Side-chain swaps in a nanobody against 8-oxo-dGTP diphosphatase

The target is a bacterial 8-oxo-dGTP diphosphatase: MLDIVAAILTNENDEILITKIAEGKNNGGCFEFPGGKIENGETRREALAREVKEELDIDIKVGEYFGESVYNDGGLGIKLNAFKGEIVSGDIKLSVHDEYKWVKKDELKDFKFLPADEKIVEELIAN

The starting nanobody, numbered sequentially rather than by an antibody scheme: EVQLVESGGGLVQPGRSLTLSCAASGFTVSRNFMGWYRQAPGKQRELVAAILGGQTQAADSVKGRFTISRDNAKNSIYLQMNSLRPEDTALYYCAKIDHGKLFLFNDDAVDYWGQGTQVTVSS

The two are predicted to dock like this:
């Protein structure tokens, strides 16, 4: 199981940050929560802060664990570990995504997400 | 500018071992999700093994027999294939996998492919 991390970042208006995969990449045009890989020697929280800084050029406070999404295909699997968080400094500057949006929880269903992220979206909407 | 060059394929007898190599240029393998795919005649391409950071994984069909590894100094990945079987006969591809999360394990998730190296397991 390959562990990856993702951030559910909220703002003062209870909106959630979503990012759009660049059109030139596989799955381009789909949305995801920002995040990525865990490197050797990192905790999950350290990896998330680093990935968000690399992708969005912001500093975040990583909050509580929200949940996980597990996807398996042919004995190969990904575990997406989602954490809540907030921006503590910086302005969003995209380096790998085409766009970002702050959306209300009930608007999440209007966007196409990667399948792992869809489970996180479903959990967000249900709560 | 991105290139992936596979080598090490060939004809081997069942039960033998083979090591595939993939030299990468234009990016750093250690910072990227990398994988080995294979395509048998008449089949779809399938992910066989993947490496991301310090984590590795292999498909159920080859688990315990195939091992992916990385050499950061050589900017290369390898596939050690042990106990080869006729059903392992395929064209094997090195791949740089997109950071798109769930579909990292199919060919739609691949940014760049190598040209492939043939492995034939036959008596």
């Amino acid at each position: 199981m390959l562990d990856i991390v993702a951030a559910i970042l909220t703002n003062e208006n209870d909106e959630i940050l979503i990012t759009k995969i660049a059109e030139g990449k596989n799955n381009g045009g789909c949305f995801e929560f920002p995040g990525g890989k865990i490197e050797n020697g990192e905790t999950r929280r350290e990896a998330l802060a680093r990935e968000v800084k690399e992708e969005l050029d912001i500093d975040i406070k990583v909050g509580e664990y929200f949940g996980e999404s597990v996807y398996n295909d042919g004995g190969l699997g990904i575990k997406l570990n989602a954490f809540k968080g907030e921006i503590v400094s910086g302005d969003i500057k995209l380096s790998v995504h085409d766009e970002y949006k702050w959306v209300k929880k009930d608007e999440l269903k209007d966007f196409k997400f990667l399948p792992a992220d869809e489970k996180i979206v479903e959990e967000l909407i249900a709560n | 500018e991105v290139q992936l060059v596979e080598s090490g394929g060939g004809l081997v007898q069942p039960g033998r071992s083979l090591t595939l190599s993939c030299a990468a240029s234009g990016f750093t393998v250690s910072r990227n999700f990398m994988g080995w795919y294979r395509q048998a005649p008449g089949k779809q391409r399938e992910l066989v093994a993947a490496i991301l950071g310090g984590q590795t994984q292999a498909a159920d069909s080859v688990k315990g027999r195939f091992t992916i590894s990385r050499d950061n100094a050589k900017n290369s990945i390898y596939l050690q294939m042990n106990s080869l079987r006729p059903e392992d006969t395929a064209l094997y591809y090195c791949a740089k996998i997109d950071h798109g999360k769930l579909f990292l394990f199919n060919d739609d998730a691949v940014d760049y492919w190598g040209q492939g190296t043939q492995v034939t397991v036959s008596s």

All structures and effects on binding described here are computed predictions, not laboratory measurements.

1. G54→I/F105→W alters a CDR2 glycine whose backbone hydrogen-bonds to target N40 and a CDR3 ring resting on target L76. The pair is a predicted loss for binding, and the starting design stays. No reliable pose emerges; added bulk may crowd either site.

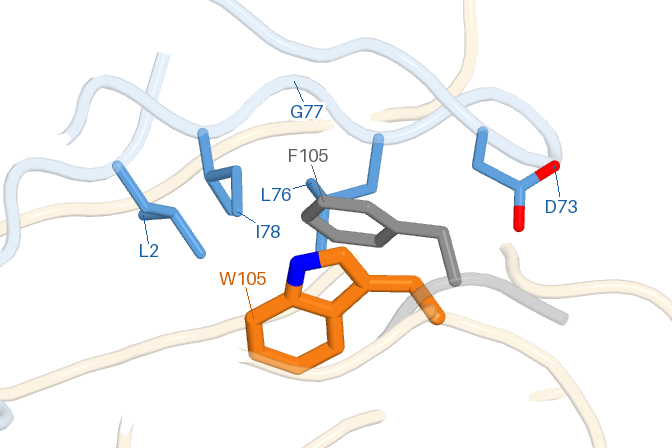
F105→W, with the old side chain gray, the new one orange, and target L2, D73, L76, G77 and I78 blue. Only one of the repeated predictions is pictured each time, with dashes for its possible hydrogen bonds; a bond that most other predictions lack is treated as absent in the text.

2. D98→E/F103→Y makes conservative swaps at CDR3 residues that graze target K25 and N27, respectively. The variant brings no predicted gain or loss and is set aside. Its placement is uncertain, so contacts cannot explain the tolerance.

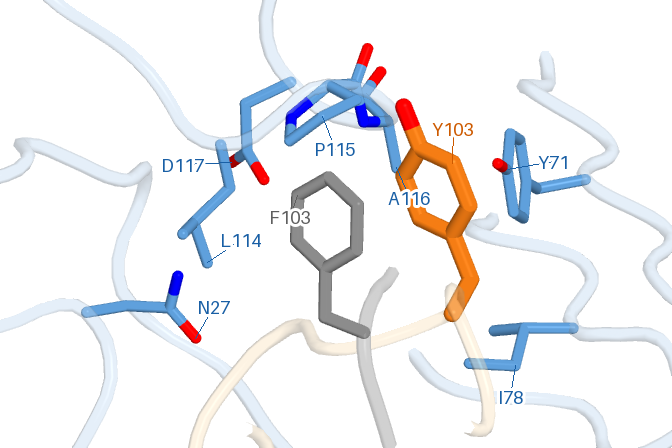
F103→Y laid onto the earlier pose, with target N27, Y71, I78 and P115.

3. A109→T adds a branched hydroxyl side chain at a CDR3 position with no lasting target contact. The computed effect on binding is unfavorable. The complex is poorly defined, and an indirect effect on loop shape is only a possibility.

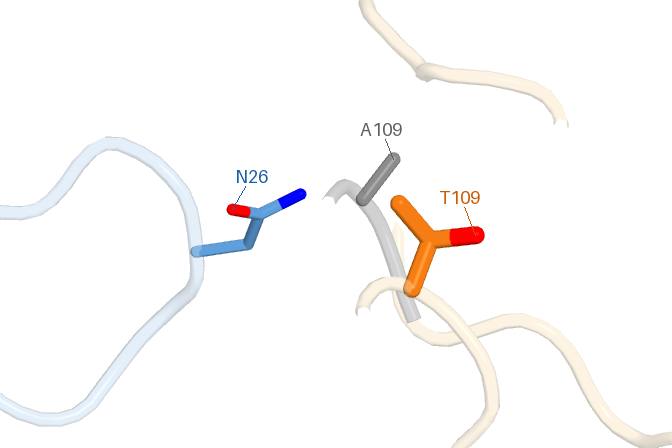
A109→T with target N26.

4. G54→L/D98→E/L102→W/A109→L enlarges four residues. G54 bonds to target N40, D98 grazes target K25, L102 brushes target I78 and L114, and A109 has no regular partner. Predicted binding trails that of the best design so far, with no dependable pose. Positions 54 and 109 both figure in earlier losses and may prefer small residues, but this variant isolates neither.

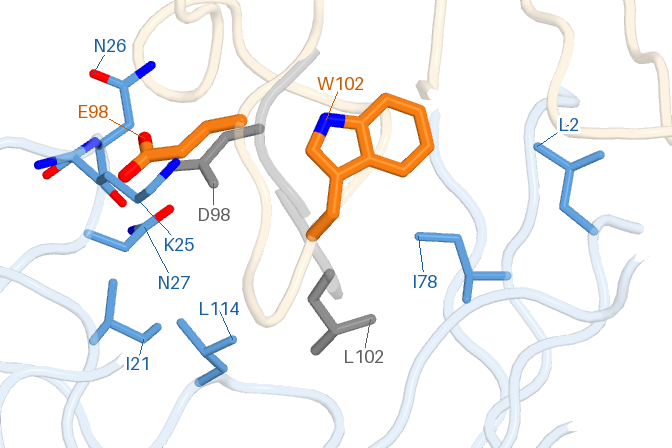
L102→W and D98→E laid onto the earlier pose, with target K25, N27, I78 and L114.

5. A50→K/K101→N changes a CDR2 alanine that skims target L2 and a well-connected CDR3 lysine. K101 lies against target I4 and L80, forms salt bridges with target E32 and D117, and hydrogen-bonds to the backbone of target F33. Modelled association seems to deteriorate, and the pose becomes uncertain. Short, neutral asparagine cannot replace those salt bridges, although a lysine beside the target's nonpolar L2 could also be costly.

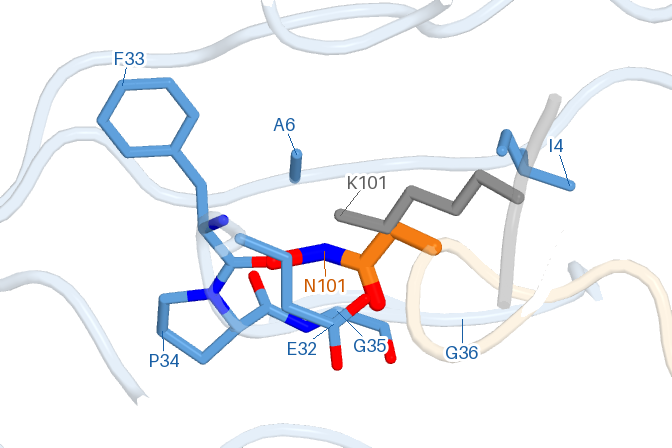
K101→N with target I4, E32, F33 and G35.

6. L52→I/G53→A reshapes CDR2 where L52 leans on target K37 and G53 lightly meets target N40. The pair is predicted to be about binding-neutral and is not kept. I52 now meets target L2, which binder F33 gives up, while binder H99 and D107 gain hydrogen bonds to target K37 and N26. These exchanges may roughly cancel.

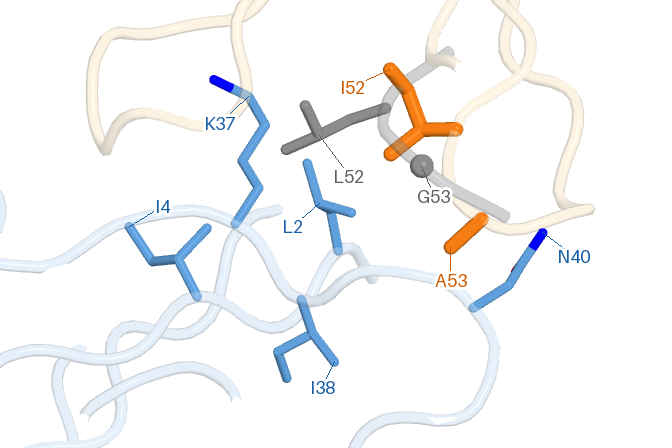
L52→I and G53→A with target L2, K37, I38 and N40.

7. L52→E/Q55→N puts an acid in place of the leucine against target K37 and shortens a CDR2 glutamine that touches target L2 and bonds to the backbone of target D3. The variant is predicted to bind worse and is dropped. No trustworthy pose supports a salt bridge to K37. Lost nonpolar contact at 52 or insufficient reach at 55 could be responsible.

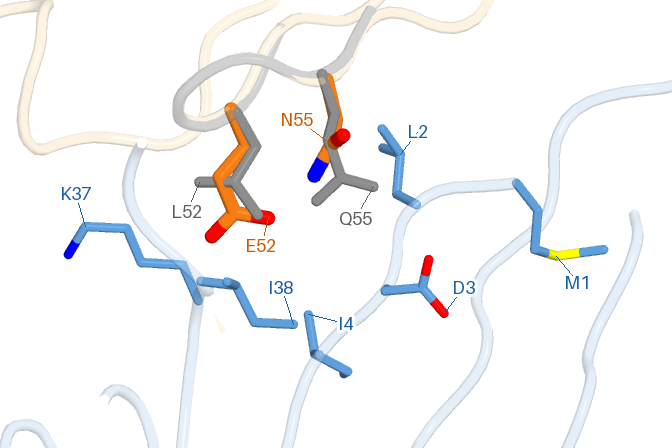
L52→E and Q55→N laid onto the earlier pose, with target L2, D3 and K37.

8. Q57→D replaces a CDR2 glutamine that rests on target L2 and L76 and bonds to the backbone of target G77. The predicted effect on binding is favorable, making this the best design so far. Aspartate keeps those contacts and adds a hydrogen bond to the backbone of target M1, suggesting that a compact carboxylate suits the gap between the two segments. The pose also shifts: binder F103 reaches target Y71 and A116, while binder K101 leaves target I4, E32 and L80.

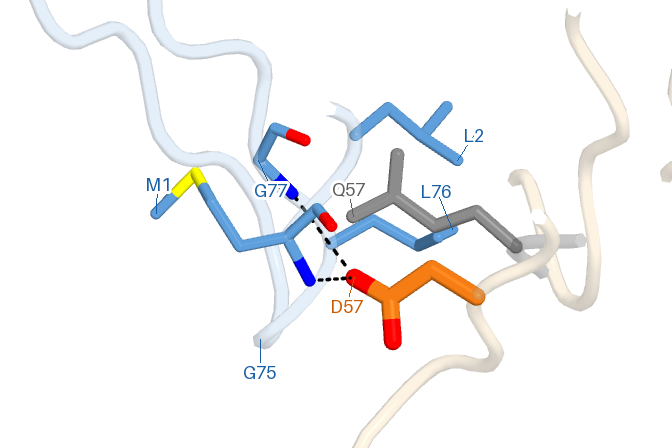
Q57→D with target M1, L2, L76 and G77.

9. A50→T/K101→N changes two residues now only loosely engaged, A50 with target L2 and L76, and K101 with target N27. Predicted binding falls far behind that of the best design so far, and no clear pose remains. Such slight contacts do not explain the drop. Both variants containing N101 lose, which hints that the cation matters, but both also enlarge position 50.

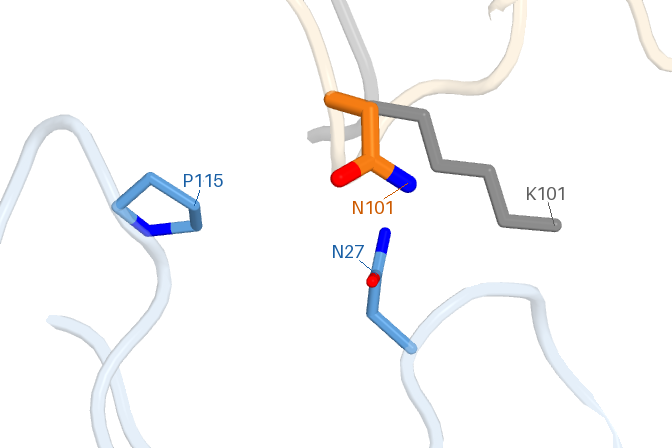
K101→N laid onto the earlier pose, with target N27 and P115.

10. A58→Y/G100→L enlarges a CDR2 alanine that brushes target G75 and L76 and a CDR3 glycine that brushes target N27 and L114. Modelled association seems to improve, and both swaps are carried forward. Y58 remains marginal, whereas L100 settles on target G36 and K37. Binder K101 regains target I4 and its salt bridge with target E32. Leucine may help seat the loop, though its contribution is not separated from the tyrosine's.

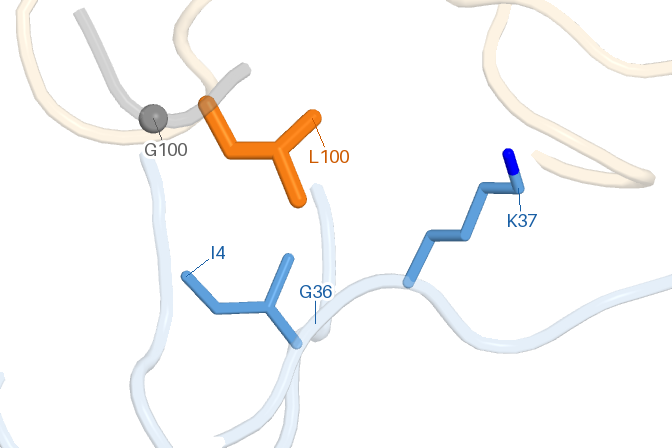
G100→L with target I4, G36 and K37, the old binder laid onto the new pose.

11. D57→Y/H99→Y/L102→Y/F105→I replaces the aspartate bonded to target M1 and G77, along with three CDR3 residues. H99 touches target I21, L102 target N27, and F105 target Y71 and P115. The set is a large predicted loss for binding and yields no reliable pose. Losing the carboxylate at 57 or the ring at 105 is a plausible cause, but four simultaneous swaps obscure the answer.

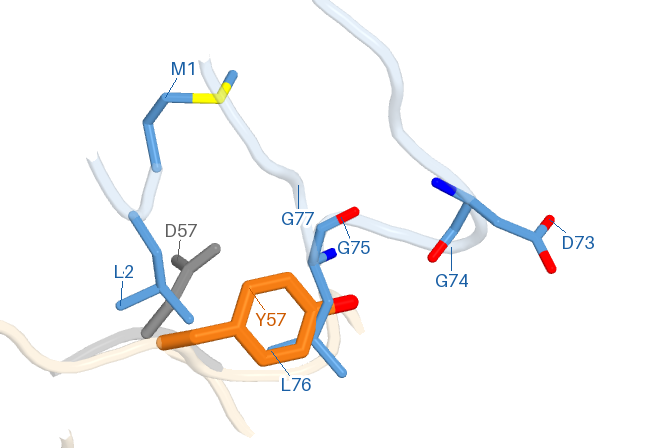
D57→Y laid onto the earlier pose, with target M1, L2, L76 and G77.

12. Q55→M/N106→F exchanges two amides for nonpolar groups. Q55 lies along target L2 and D3, bonding to the latter's backbone, while N106 in CDR3 grazes target N26. The variant is expected to bind far worse and is discarded. Its pose is unresolved, but methionine cannot reproduce the amide's hydrogen bond. Together with variant 7, this suggests that position 55 needs both length and polarity, although neither variant changes it alone.

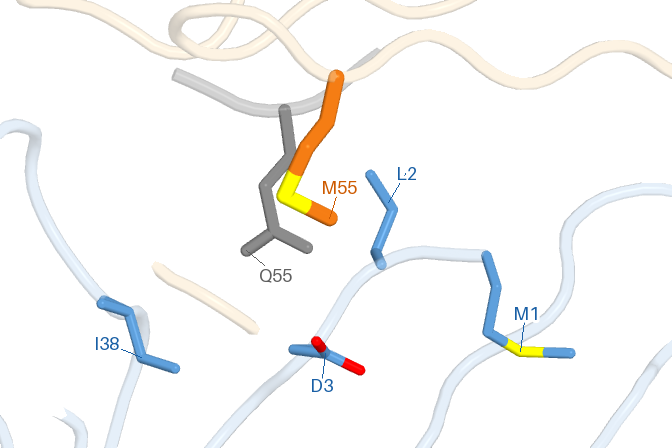
Q55→M with target M1, L2, D3 and I38.

13. R31→K keeps the charge of a CDR1 residue whose backbone bonds to target K37. The computed effect on binding is essentially null, so arginine stays. K31 forms a salt bridge with target E39, but binder L100 loses target G36 and K37. The new ion pair may merely offset packing lost elsewhere.

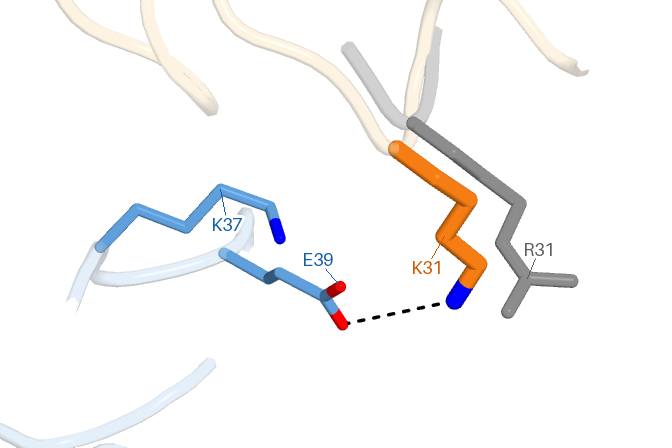
R31→K with target K37 and E39.

14. L52→Y/K101→W introduces two aromatics. L52 rests on target K37, while K101 sits among target I4, I78, L80 and L114 and pairs with target E32 and D117. Predicted binding trails that of the best design so far. Y52 keeps its partner and adds target I4, but W101 lies against target N27 instead of the acids. The forfeited salt bridges are the likeliest cost, though binder L100 also loses its hold on target G36 and K37.

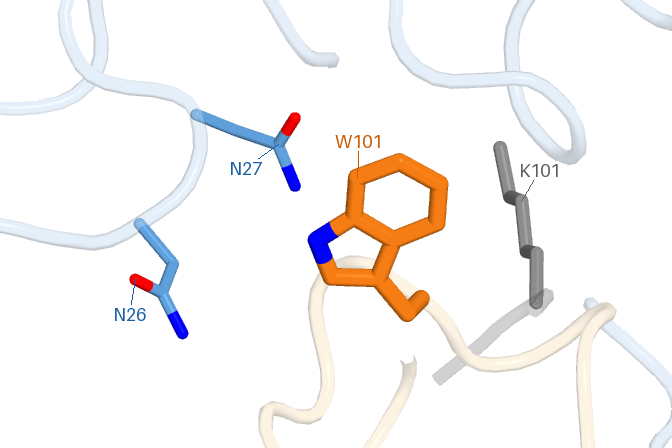
K101→W with target N26 and N27, the old binder laid onto the new pose.

15. R31→K/D98→R/F103→I/N106→S spans CDR1 and CDR3. R31 bonds to target K37, D98 has no regular partner, F103 leans on target I78, and N106 skims target N26. Modelled association seems to hold, and the swaps are not adopted. K31 and I103 preserve the old contacts, R98 only grazes target A22 and G24, and S106 hydrogen-bonds to target N27. These positions appear to allow some latitude.

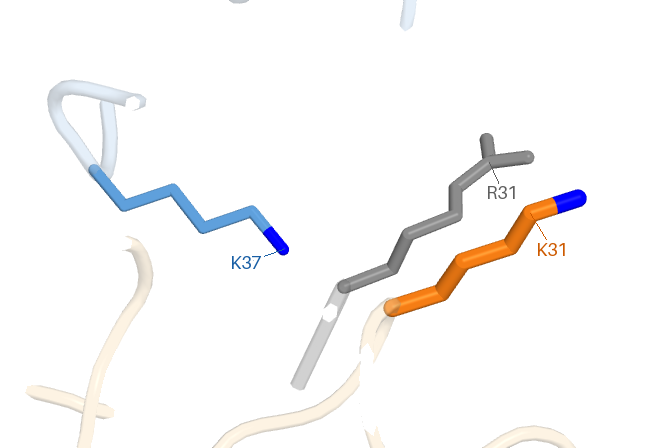
R31→K with target K37.

16. G53→S adds a small polar side chain where CDR2 brushes target I38 and N40. The swap is roughly binding-neutral in the prediction, and glycine stays. Serine skirts target K37 through N40 without engaging firmly. As with alanine in variant 6, there seems to be room for a small group but little reward.

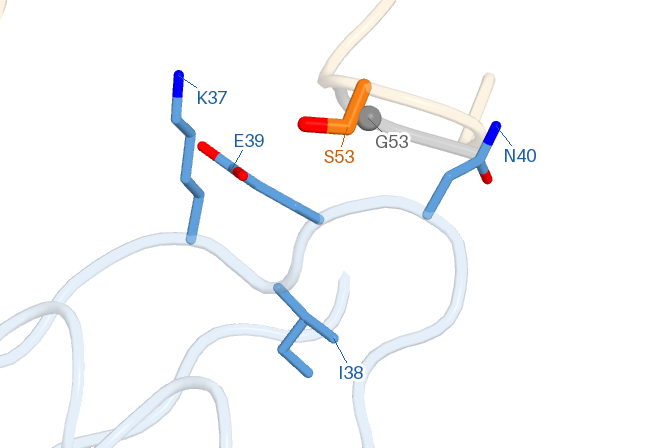
G53→S with target K37, I38, E39 and N40.

17. L52→V/L100→P/K101→R/F105→M alters four engaged residues. L52 touches target K37, L100 target G36 and K37, and F105 target Y71 and P115, while K101 bridges target E32 and D117. The variant is predicted to bind better and is kept. V52 and M105 retain the old partners, and P100 rests on target I4 and G36. R101 holds both salt bridges and bonds to the backbone of target F33. Arginine's additional hydrogen-bond donors and proline's rigidity may both help.

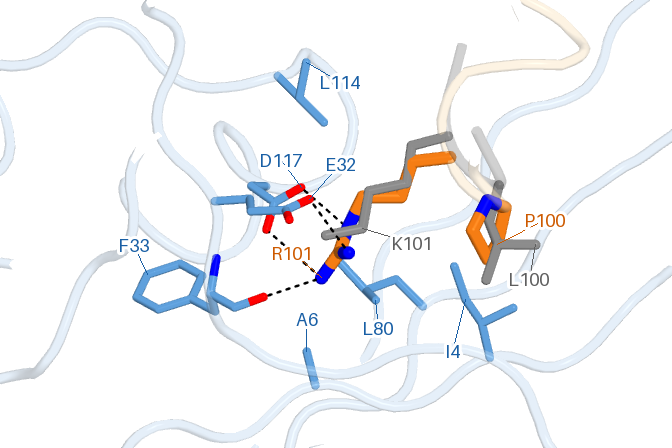
K101→R and L100→P with target I4, E32, F33, L80, L114 and D117.

18. V52→L/M105→F restores two earlier residues, where valine meets target K37 and methionine meets target Y71 and P115. The predicted effect on binding is strongly favorable, and both swaps are kept. L52 still touches target K37, while F105 spreads across target Y71, D73, L76, G77 and I78. Binder G54 gains a backbone hydrogen bond with target I38, although binder R31 loses its polar contacts. A flat ring probably covers the patch around target Y71 better than methionine does, but leucine may share the credit. The result also implies that the previous gain comes from the P100 and R101 pair.

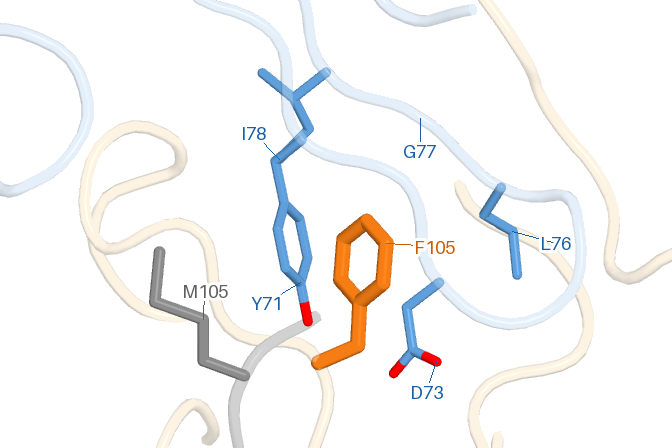
M105→F with target Y71, D73, L76, G77 and I78, the old binder laid onto the new pose.

The best design overall is variant 18, which carries Q57→D/A58→Y/G100→P/K101→R, has a confidently modelled interface and is predicted to bind far better than the start: EVQLVESGGGLVQPGRSLTLSCAASGFTVSRNFMGWYRQAPGKQRELVAAILGGQTDYADSVKGRFTISRDNAKNSIYLQMNSLRPEDTALYYCAKIDHPRLFLFNDDAVDYWGQGTQVTVSS

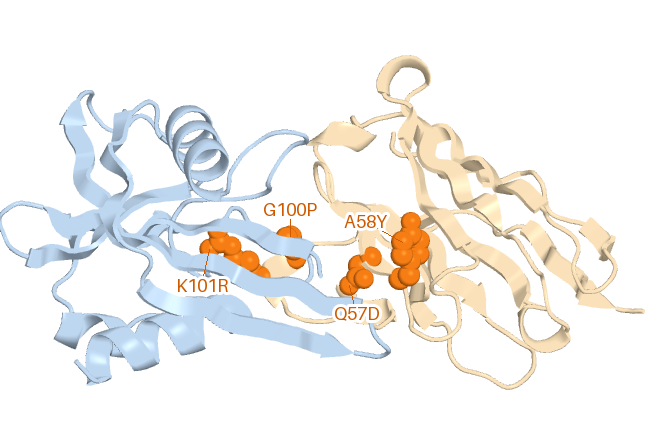
The whole final complex, with the target pale blue, the binder pale orange and the side chains that differ from the start as orange spheres.

The predictions favor a long cation at binder position 101, reaching past target L80 and L114 to the acids E32 and D117; arginine preceded by proline is the best combination tried. They also favor nonpolar side chains at binder 103 and 105 against the target surface around Y71 and I78. Phenylalanine serves at both, though 103 appears to tolerate tyrosine or isoleucine.

In CDR2, the preferred polar groups are those that bond to the target's backbone: aspartate at 57 for target M1 and G77, and glutamine at 55 for target D3. Leucine at 52 suits the contact with target K37, while tyrosine at 58 accompanies a gain without an evident role. Modest swaps at binder 31 and 53 offer little. On evidence drawn mostly from combined swaps, the predictions argue against removing the charge at 101, replacing the hydrogen-bonding groups at 55 and 57 with nonpolar or aromatic ones, and enlarging the small residues at 50, 54 and 109.